The target was an acyl-CoA thioesterase from Bacteroidota.

Target sequence: MKSASDIFRHKSKIEIRFADIDAFNHVNNARYLTYFEQARIEYFNEIIGWNYDWSKQGIILARAEIDFIVPVNLNDEVYVHTRCSRLGKKSFDLEYKMTRKDANSEITVCSGKTVMVAFDYEMQKSIEIPDDWKKIIRSHEGMQD

Starting antibody Fv, with VH and VL each numbered sequentially: VH: EVKLHQSGAELVNPGASVKISCKAPGYNTTIYRAEWVKQRPGHGLEWIGEIKASDGETNYNEKFKDKATFTADTSSNTAYMQLSSLTSDDSAVYYCAKYYQWYWGQGTTVTVSS VL: DIELTQSPSSMYASLGERVTITCKASQDIYRFLNWFQQKPGKSPKTLIYHSEILSDGVPSRFSGSGSGQDYSLIISSLEFEDMGIYYCLQGYSYPRTFGGGTKLELK

Co-folded model of the target and the binder:
Amino acid sequence: MKSASDIFRHKSKIEIRFADIDAFNHVNNARYLTYFEQARIEYFNEIIGWNYDWSKQGIILARAEIDFIVPVNLNDEVYVHTRCSRLGKKSFDLEYKMTRKDANSEITVCSGKTVMVAFDYEMQKSIEIPDDWKKIIRSHEGMQD
Amino acid sequence: EVKLHQSGAELVNPGASVKISCKAPGYNTTIYRAEWVKQRPGHGLEWIGEIKASDGETNYNEKFKDKATFTADTSSNTAYMQLSSLTSDDSAVYYCAKYYQWYWGQGTTVTVSS
Amino acid sequence: DIELTQSPSSMYASLGERVTITCKASQDIYRFLNWFQQKPGKSPKTLIYHSEILSDGVPSRFSGSGSGQDYSLIISSLEFEDMGIYYCLQGYSYPRTFGGGTKLELK
């Protein structure tokens, strides 16, 4: 049984680097934003594909929320699951669930949300989310309008 | 129409190996997951497997796990499939495609001489 | 493995006719269903991905629908260039699997 509203359909493997580790032998809290950035770039490039000129239009981070649940170590095998949970007019929410693989299971070690804004780099202003993006994201996430 | 570029046709002896390349067109295009597909003359399409280029994770069809090996080079935006220990049953057209949208390559014909 | 049952296996249709091809999955595939067209000697060409998204450059007379186990490809008004073989593919689960194909011929 699967719930459309709670299902993650995109998964990114994250490489923990030695430089990410703080003096307490855990991933520095600021580094999680970099992991989420990697995951959302992969999410967007995969599902939107190549039919868009990323040099002209893209997304800008407006807000981030992060819950640190279980500390992450250098040798942990971790993934970030990404979904779009809200589509607005110019902004949308991405949710992230970071997991650590333990033998035959995955446990949630971090969760987060970012508010993203569609942006035109030539005009230097926010724009309405392109209709093609909205159609694809709605279909991928199983959203109803 | 977006198309991937594959390396050219191969004529090889039984027991040999071939390596097929698959490259995204132009700049600003990235293959995150490449799919590999086999089609023998008069037959349907057969999935060989997938490589996620960003981290090297692979998923092979059990039928092909001892036949095919996937690699990827993110700096050149190119995915590769090596076919080993070739037999006449391996004579086919091999396609690559980008996962999600399934932009297809033009195909690479491999002919294993008898 | 997820089986895809494509219907019909072949058909004849007239220019301007509405054509419907179906693909039934052996389990829920959550709209990870793609439609391809293949002409003799050519690579497959994606028409529809993720059940309903029209691929770039594909004429608007093509459309897709469905969810769960049941999916359809529709050509609203058949044109001569639409002759060929149509395949469905599920991208939800490993291994990826194809339908058996539907050969579409001009009446």

All structures and effects on binding described here were computed, and none has been tested experimentally.

The predicted effect of VH K98→P with VL F32→L on binding was strongly detrimental. VH K98 had hydrogen-bonded to the backbone of target E46 and packed against target W50, whereas VL F32 only grazed the target. Proline lacks lysine's reach and amino group and constrains the backbone, which may explain why no reliable pose emerged.

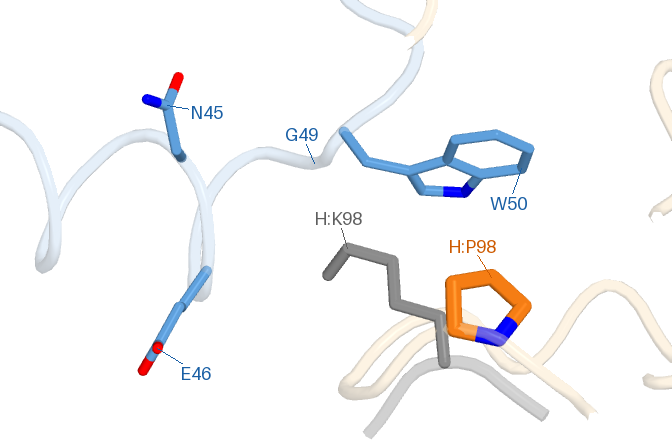
VH K98→P near target N45, E46 and W50, with the old side chain in gray, the new in orange and target residues in blue. Throughout, dashed lines are the polar contacts of just the one model drawn; a bond that most other predictions lack is treated as absent in the text.

The VH R33→Y, VL Y92→M variant was expected to bind far less tightly than the working design, still the starting Fv. VH R33 had formed a salt bridge with target E46, which neutral tyrosine could not reproduce. VL Y92 had made no consistent contact, so the lost charge was the likelier reason that the complex could not be modeled with confidence.

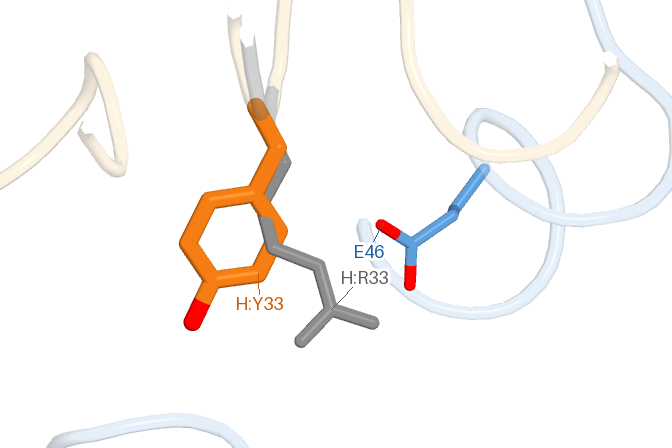
VH R33→Y beside target E46, with the variant overlaid on the earlier pose.

With VL F32→T and VL D56→N, predicted binding went up, and this variant became the working design. VL T32 gave up phenylalanine's marginal contact with target R9 and H140. VL N56 still packed against target N51 but lost the hydrogen bond that aspartate had made. These contacts did not explain the gain.

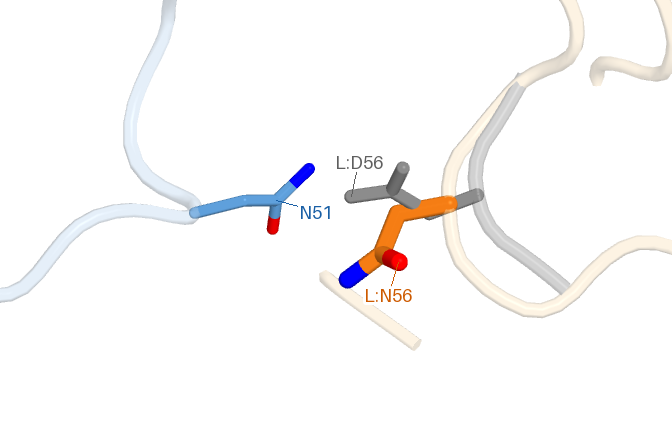
VL D56→N beside target N51.

Together, VH T30→P, VH I31→L and VL H50→P had a strongly unfavorable computed effect on binding. VH P30 gained a backbone hydrogen bond to target W50, but VH L31 barely reached the ring that isoleucine had packed against. VL P50 kept a hydrogen bond to target S139, through the backbone, without histidine's packing. VH Y100 also lost its packing on target E46 and its hydrogen bond to target H140, suggesting a loosening that extended beyond the mutated sites.

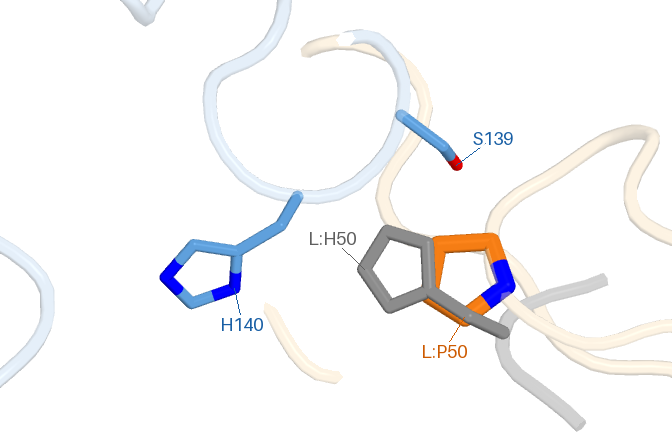
VL H50→P near target S139 and H140.

The VH S54→R, VL G91→Y variant was predicted to bind more tightly and replaced the working design. In CDR-H2, serine had scarcely reached the target. The longer, positively charged arginine formed a salt bridge with target E42 and both packed against and hydrogen-bonded to target Q38. This was a plausible source of the gain, although VL Y91, with no stable contact, could have helped indirectly. Elsewhere, VL E52 gained a hydrogen bond to target S139 as VL H50 lost its packing there.

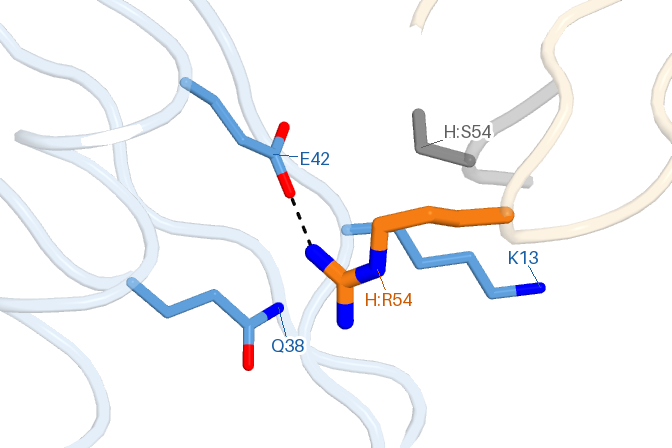
VH S54→R near target K13, Q38 and E42.

For VL R31→F with VL I53→S, modeled binding fell sharply. VL R31 had hydrogen-bonded to the backbone of target S139, and VL I53 had packed against target K135, I136 and S139. Phenylalanine has no side-chain donor and serine offers little nonpolar surface, so either mutation might account for the absence of a dependable pose.

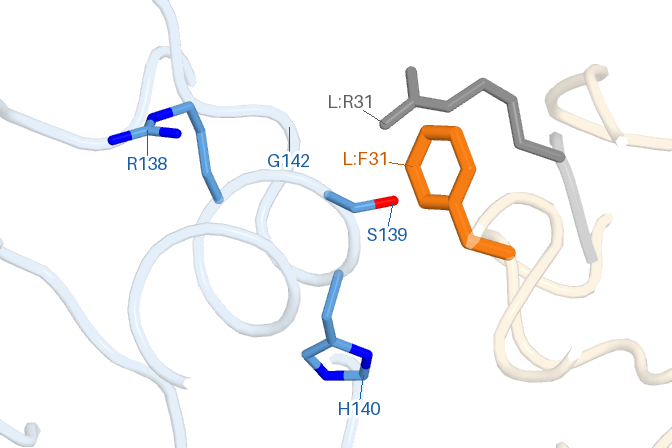
VL R31→F near target R138, S139 and H140.

The estimated effect of VH T30→F with VL Y49→W was a large loss of binding. The bulkier VL W49 packed against target I136, which tyrosine had only brushed, but VH F30 lost threonine's backbone hydrogen bond to target W50. VL R31 and VL E52 also lost their hydrogen bonds to target S139. The added bulk seemed to cost more in polar contacts than it returned in packing.

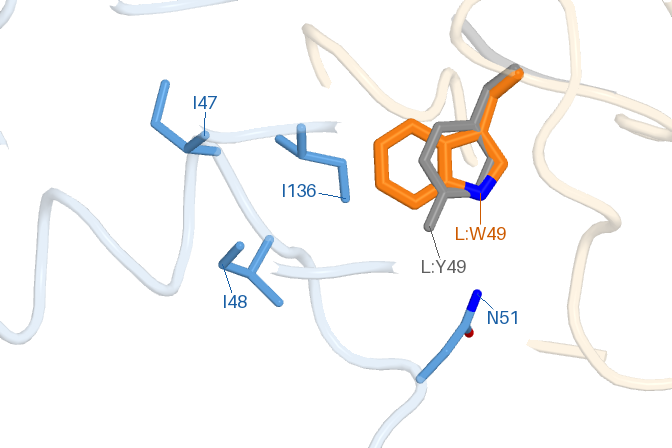
VL Y49→W near target I47, I48 and I136, with the old binder overlaid on the new pose.

The VH R54→E, VH Y103→S variant was expected to bind much more weakly than the working design, and its placement was uncertain. Glutamate replaced the salt-bridge partner of target E42 with a like charge, probably causing repulsion. Serine removed a ring that had packed against target W50, from a residue that also hydrogen-bonded to the W50 backbone.

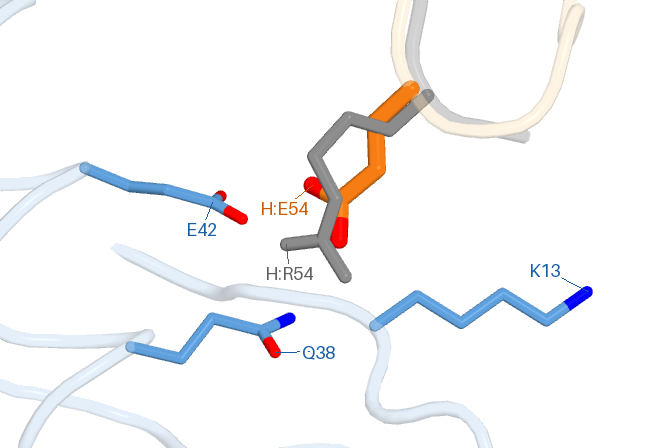
VH R54→E near target Q38 and E42, with the variant overlaid on the earlier pose.

With VH T29→L and VH R54→K, predicted binding was far lower. VH L29 still packed against target W50, and VH K54 kept the salt bridge to target E42, but it traded arginine's contacts with target Q38 for a hydrogen bond to the backbone of target K13. The pose shifted, and VH Y27 and VH Y32 replaced VH L4 and VH I31 against target W50. Preserving the charge was not enough in this pairing.

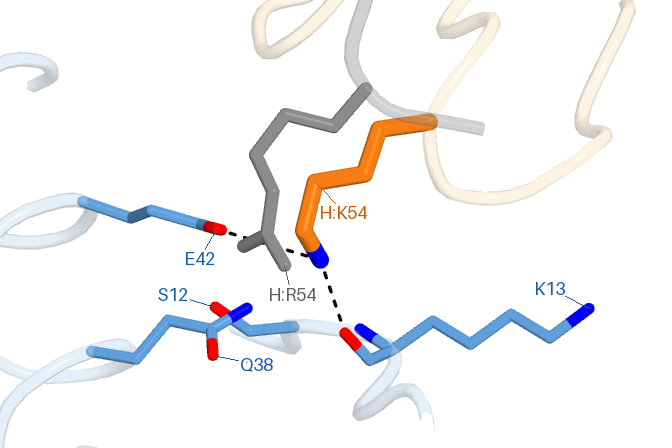
VH R54→K near target K13, Q38 and E42.

The computed effect of VH Y32→F with VL I53→V on binding was severely detrimental. VH Y32 had lain against target E42, N45 and E46, a polar surface that may favor its hydroxyl group. Valine shortened the VL side chain resting on target K135, I136 and S139. Although both mutations were conservative, no convincing pose was found.

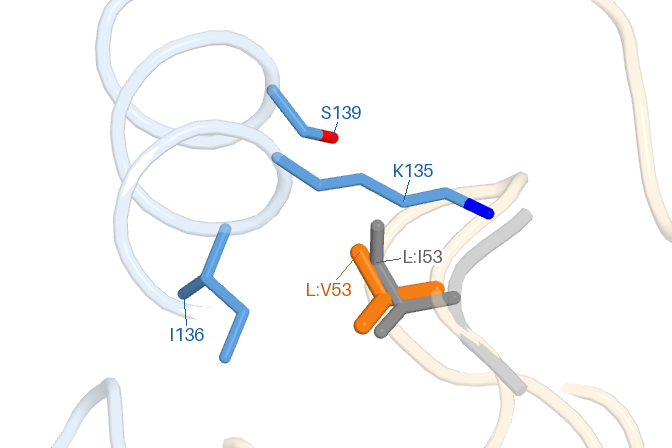
VL I53→V near target K135, I136 and S139.

The VH Q101→N, VL I53→V variant was predicted to bind far less tightly than the working design. VH Q101 had hydrogen-bonded to the backbone of target E46 and I47, and asparagine, with the same amide on a shorter stem, may have fallen short. The pose was again unreliable, and VL I53→V, shared with the previous variant, could also have been responsible.

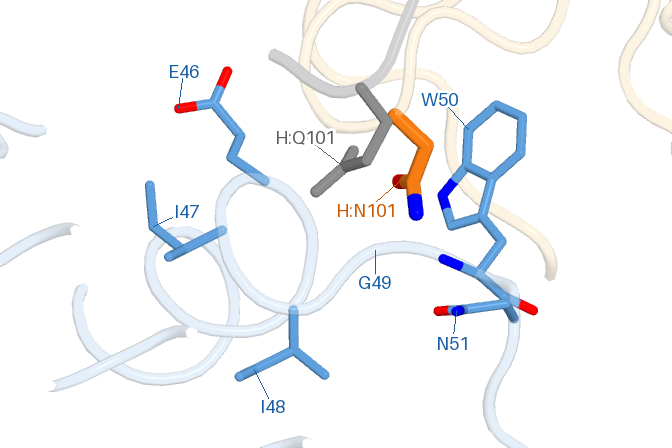
VH Q101→N near target E46 and I47, with the variant overlaid on the earlier pose.

With VH W102→F, VL I29→V and VL T32→Y, modeled binding rose, and all three mutations entered the working design. Neither VH 102 nor VL 29 contacted the target consistently before or after. VL Y32 lightly touched target R9 and H140, as the original phenylalanine had, and VL H50 regained its packing on target S139. Better support of the binding loops was possible, but the contacts did not single out a cause.

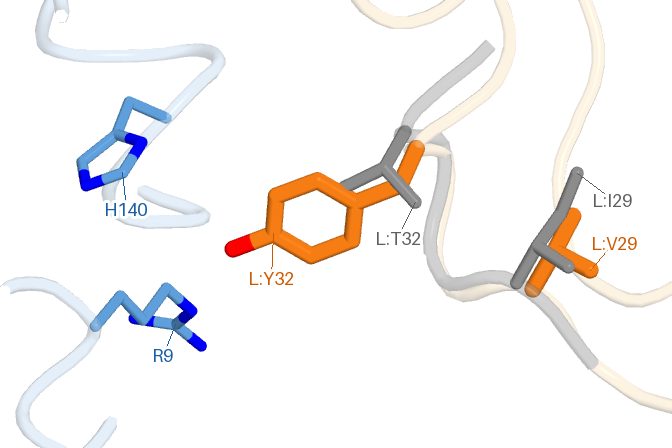
VL T32→Y and VL I29→V, shown with target R9 and H140.

The combination of VH Y32→S, VH R54→K and VL Y32→F had a strongly adverse predicted effect on binding. VH S32 lost the ring's packing on target E42 and N45, VH K54 failed to keep the salt bridge to target E42, and VL F32 made no steady contact. The binder shifted, losing hydrogen bonds to target N45 and S139, perhaps because its hold around target E42 had weakened.

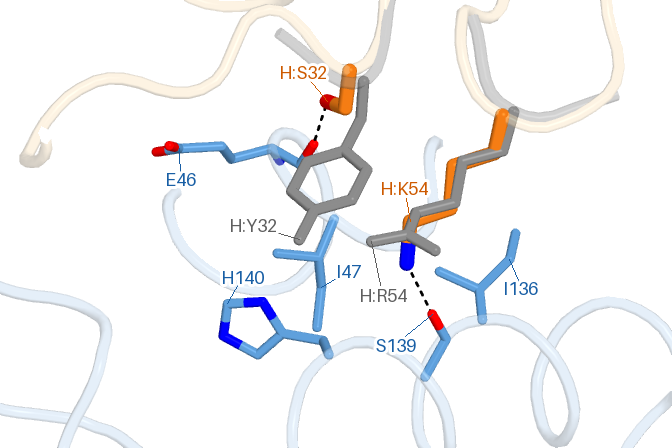
VH R54→K and VH Y32→S, shown with target E46, I47 and H140 and the old binder overlaid on the new pose.

The VH Y99→H, VH Y103→W variant was expected to bind much less tightly. Histidine preserved the packing on target E46. Tryptophan packed against target W50 and N51 but lost tyrosine's hydrogen bond to the W50 backbone. VL N56 no longer packed on target N51, suggesting that the larger ring had crowded it, and the contacts of VH T30 with target N45 and VL I53 with target K135 also disappeared.

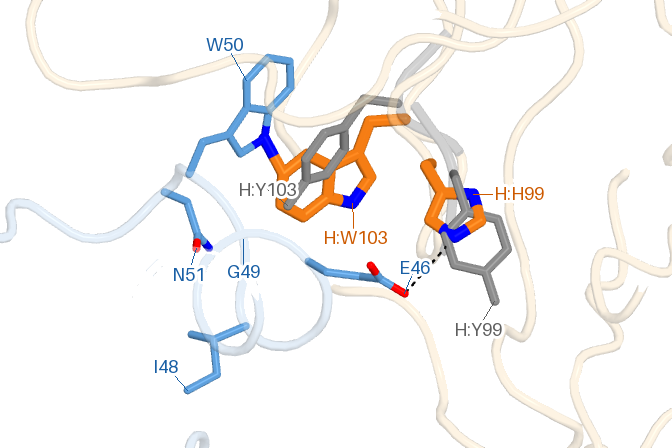
VH Y103→W and VH Y99→H near target E46, W50 and N51.

For VH N28→Q with VH Y32→H, computed binding dropped steeply, and no trustworthy pose remained. VH N28 had only skimmed target W50, whereas VH Y32 had packed against target E42 and N45. The smaller, more polar imidazole may have filled that site poorly.

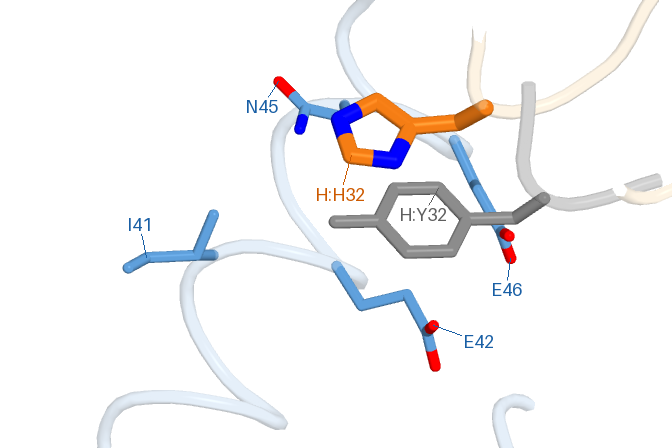
VH Y32→H near target E42, N45 and E46.

The predicted effect of VH R54→K with VL R31→L on binding was highly unfavorable, and the pose could not be established. Leucine could not supply arginine's hydrogen bond to the backbone of target S139. Lysine kept the charge facing target E42 but lacked the broad guanidinium group, which may have held the salt bridge more securely.

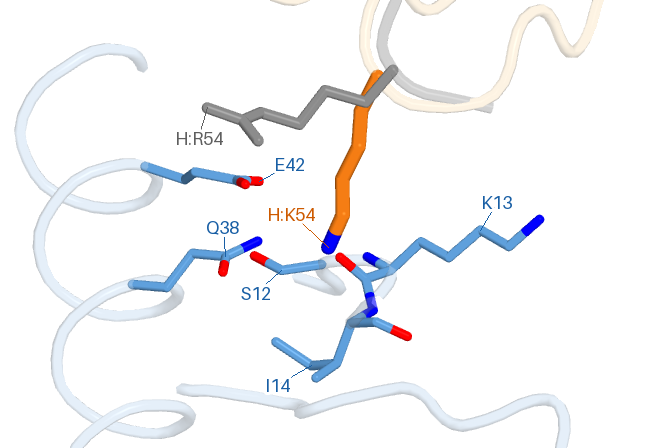
VH R54→K near target Q38 and E42, with the variant overlaid on the earlier pose.

The best design carried VH S54→R and W102→F, with VL I29→V, F32→Y (by way of threonine), D56→N and G91→Y. It had a confidently modeled interface and was predicted to bind far better than the starting Fv.

Final sequence: VH: EVKLHQSGAELVNPGASVKISCKAPGYNTTIYRAEWVKQRPGHGLEWIGEIKARDGETNYNEKFKDKATFTADTSSNTAYMQLSSLTSDDSAVYYCAKYYQFYWGQGTTVTVSS VL: DIELTQSPSSMYASLGERVTITCKASQDVYRYLNWFQQKPGKSPKTLIYHSEILSNGVPSRFSGSGSGQDYSLIISSLEFEDMGIYYCLQYYSYPRTFGGGTKLELK

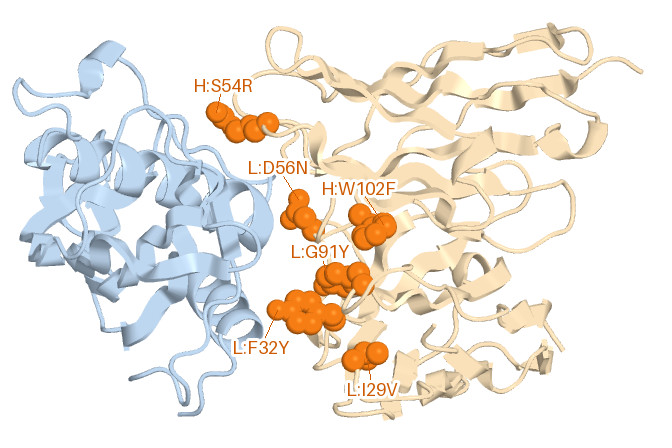
The final complex, with the target in pale blue, the binder in pale orange and side chains that differ from the start as orange spheres.

Because mutations always came in groups, the preferences at individual positions remained inferences. The predictions favored enclosing target W50 with VH V2, L4, A24, T29, I31, K98 and Y103. They favored arginines at VH 33 and VH 54 opposite target E46 and E42, tyrosine at VH 32 against target E42 and N45, and long hydrogen-bond donors, VH K98 and Q101, reaching the target backbone from N45 to I47. VH Y99 and Y100 added aromatic packing on target E46, with VH Y100 extending to target I47 and H140. On the VL side, the models favored R31, H50 and E52 as polar partners for target S139, and isoleucine at position 53 against target K135 and I136.

The predictions argued against losing either VH arginine, even to lysine at VH 54, and against replacing VH Y32, shortening VH Q101 or VL I53, or making VL 31 nonpolar. Variants with prolines at contact positions, or tryptophan at VL 49 or VH 103, also fared poorly. Those predicted to bind better left the core contacts largely intact and changed residues at the rim of the interface or just behind it.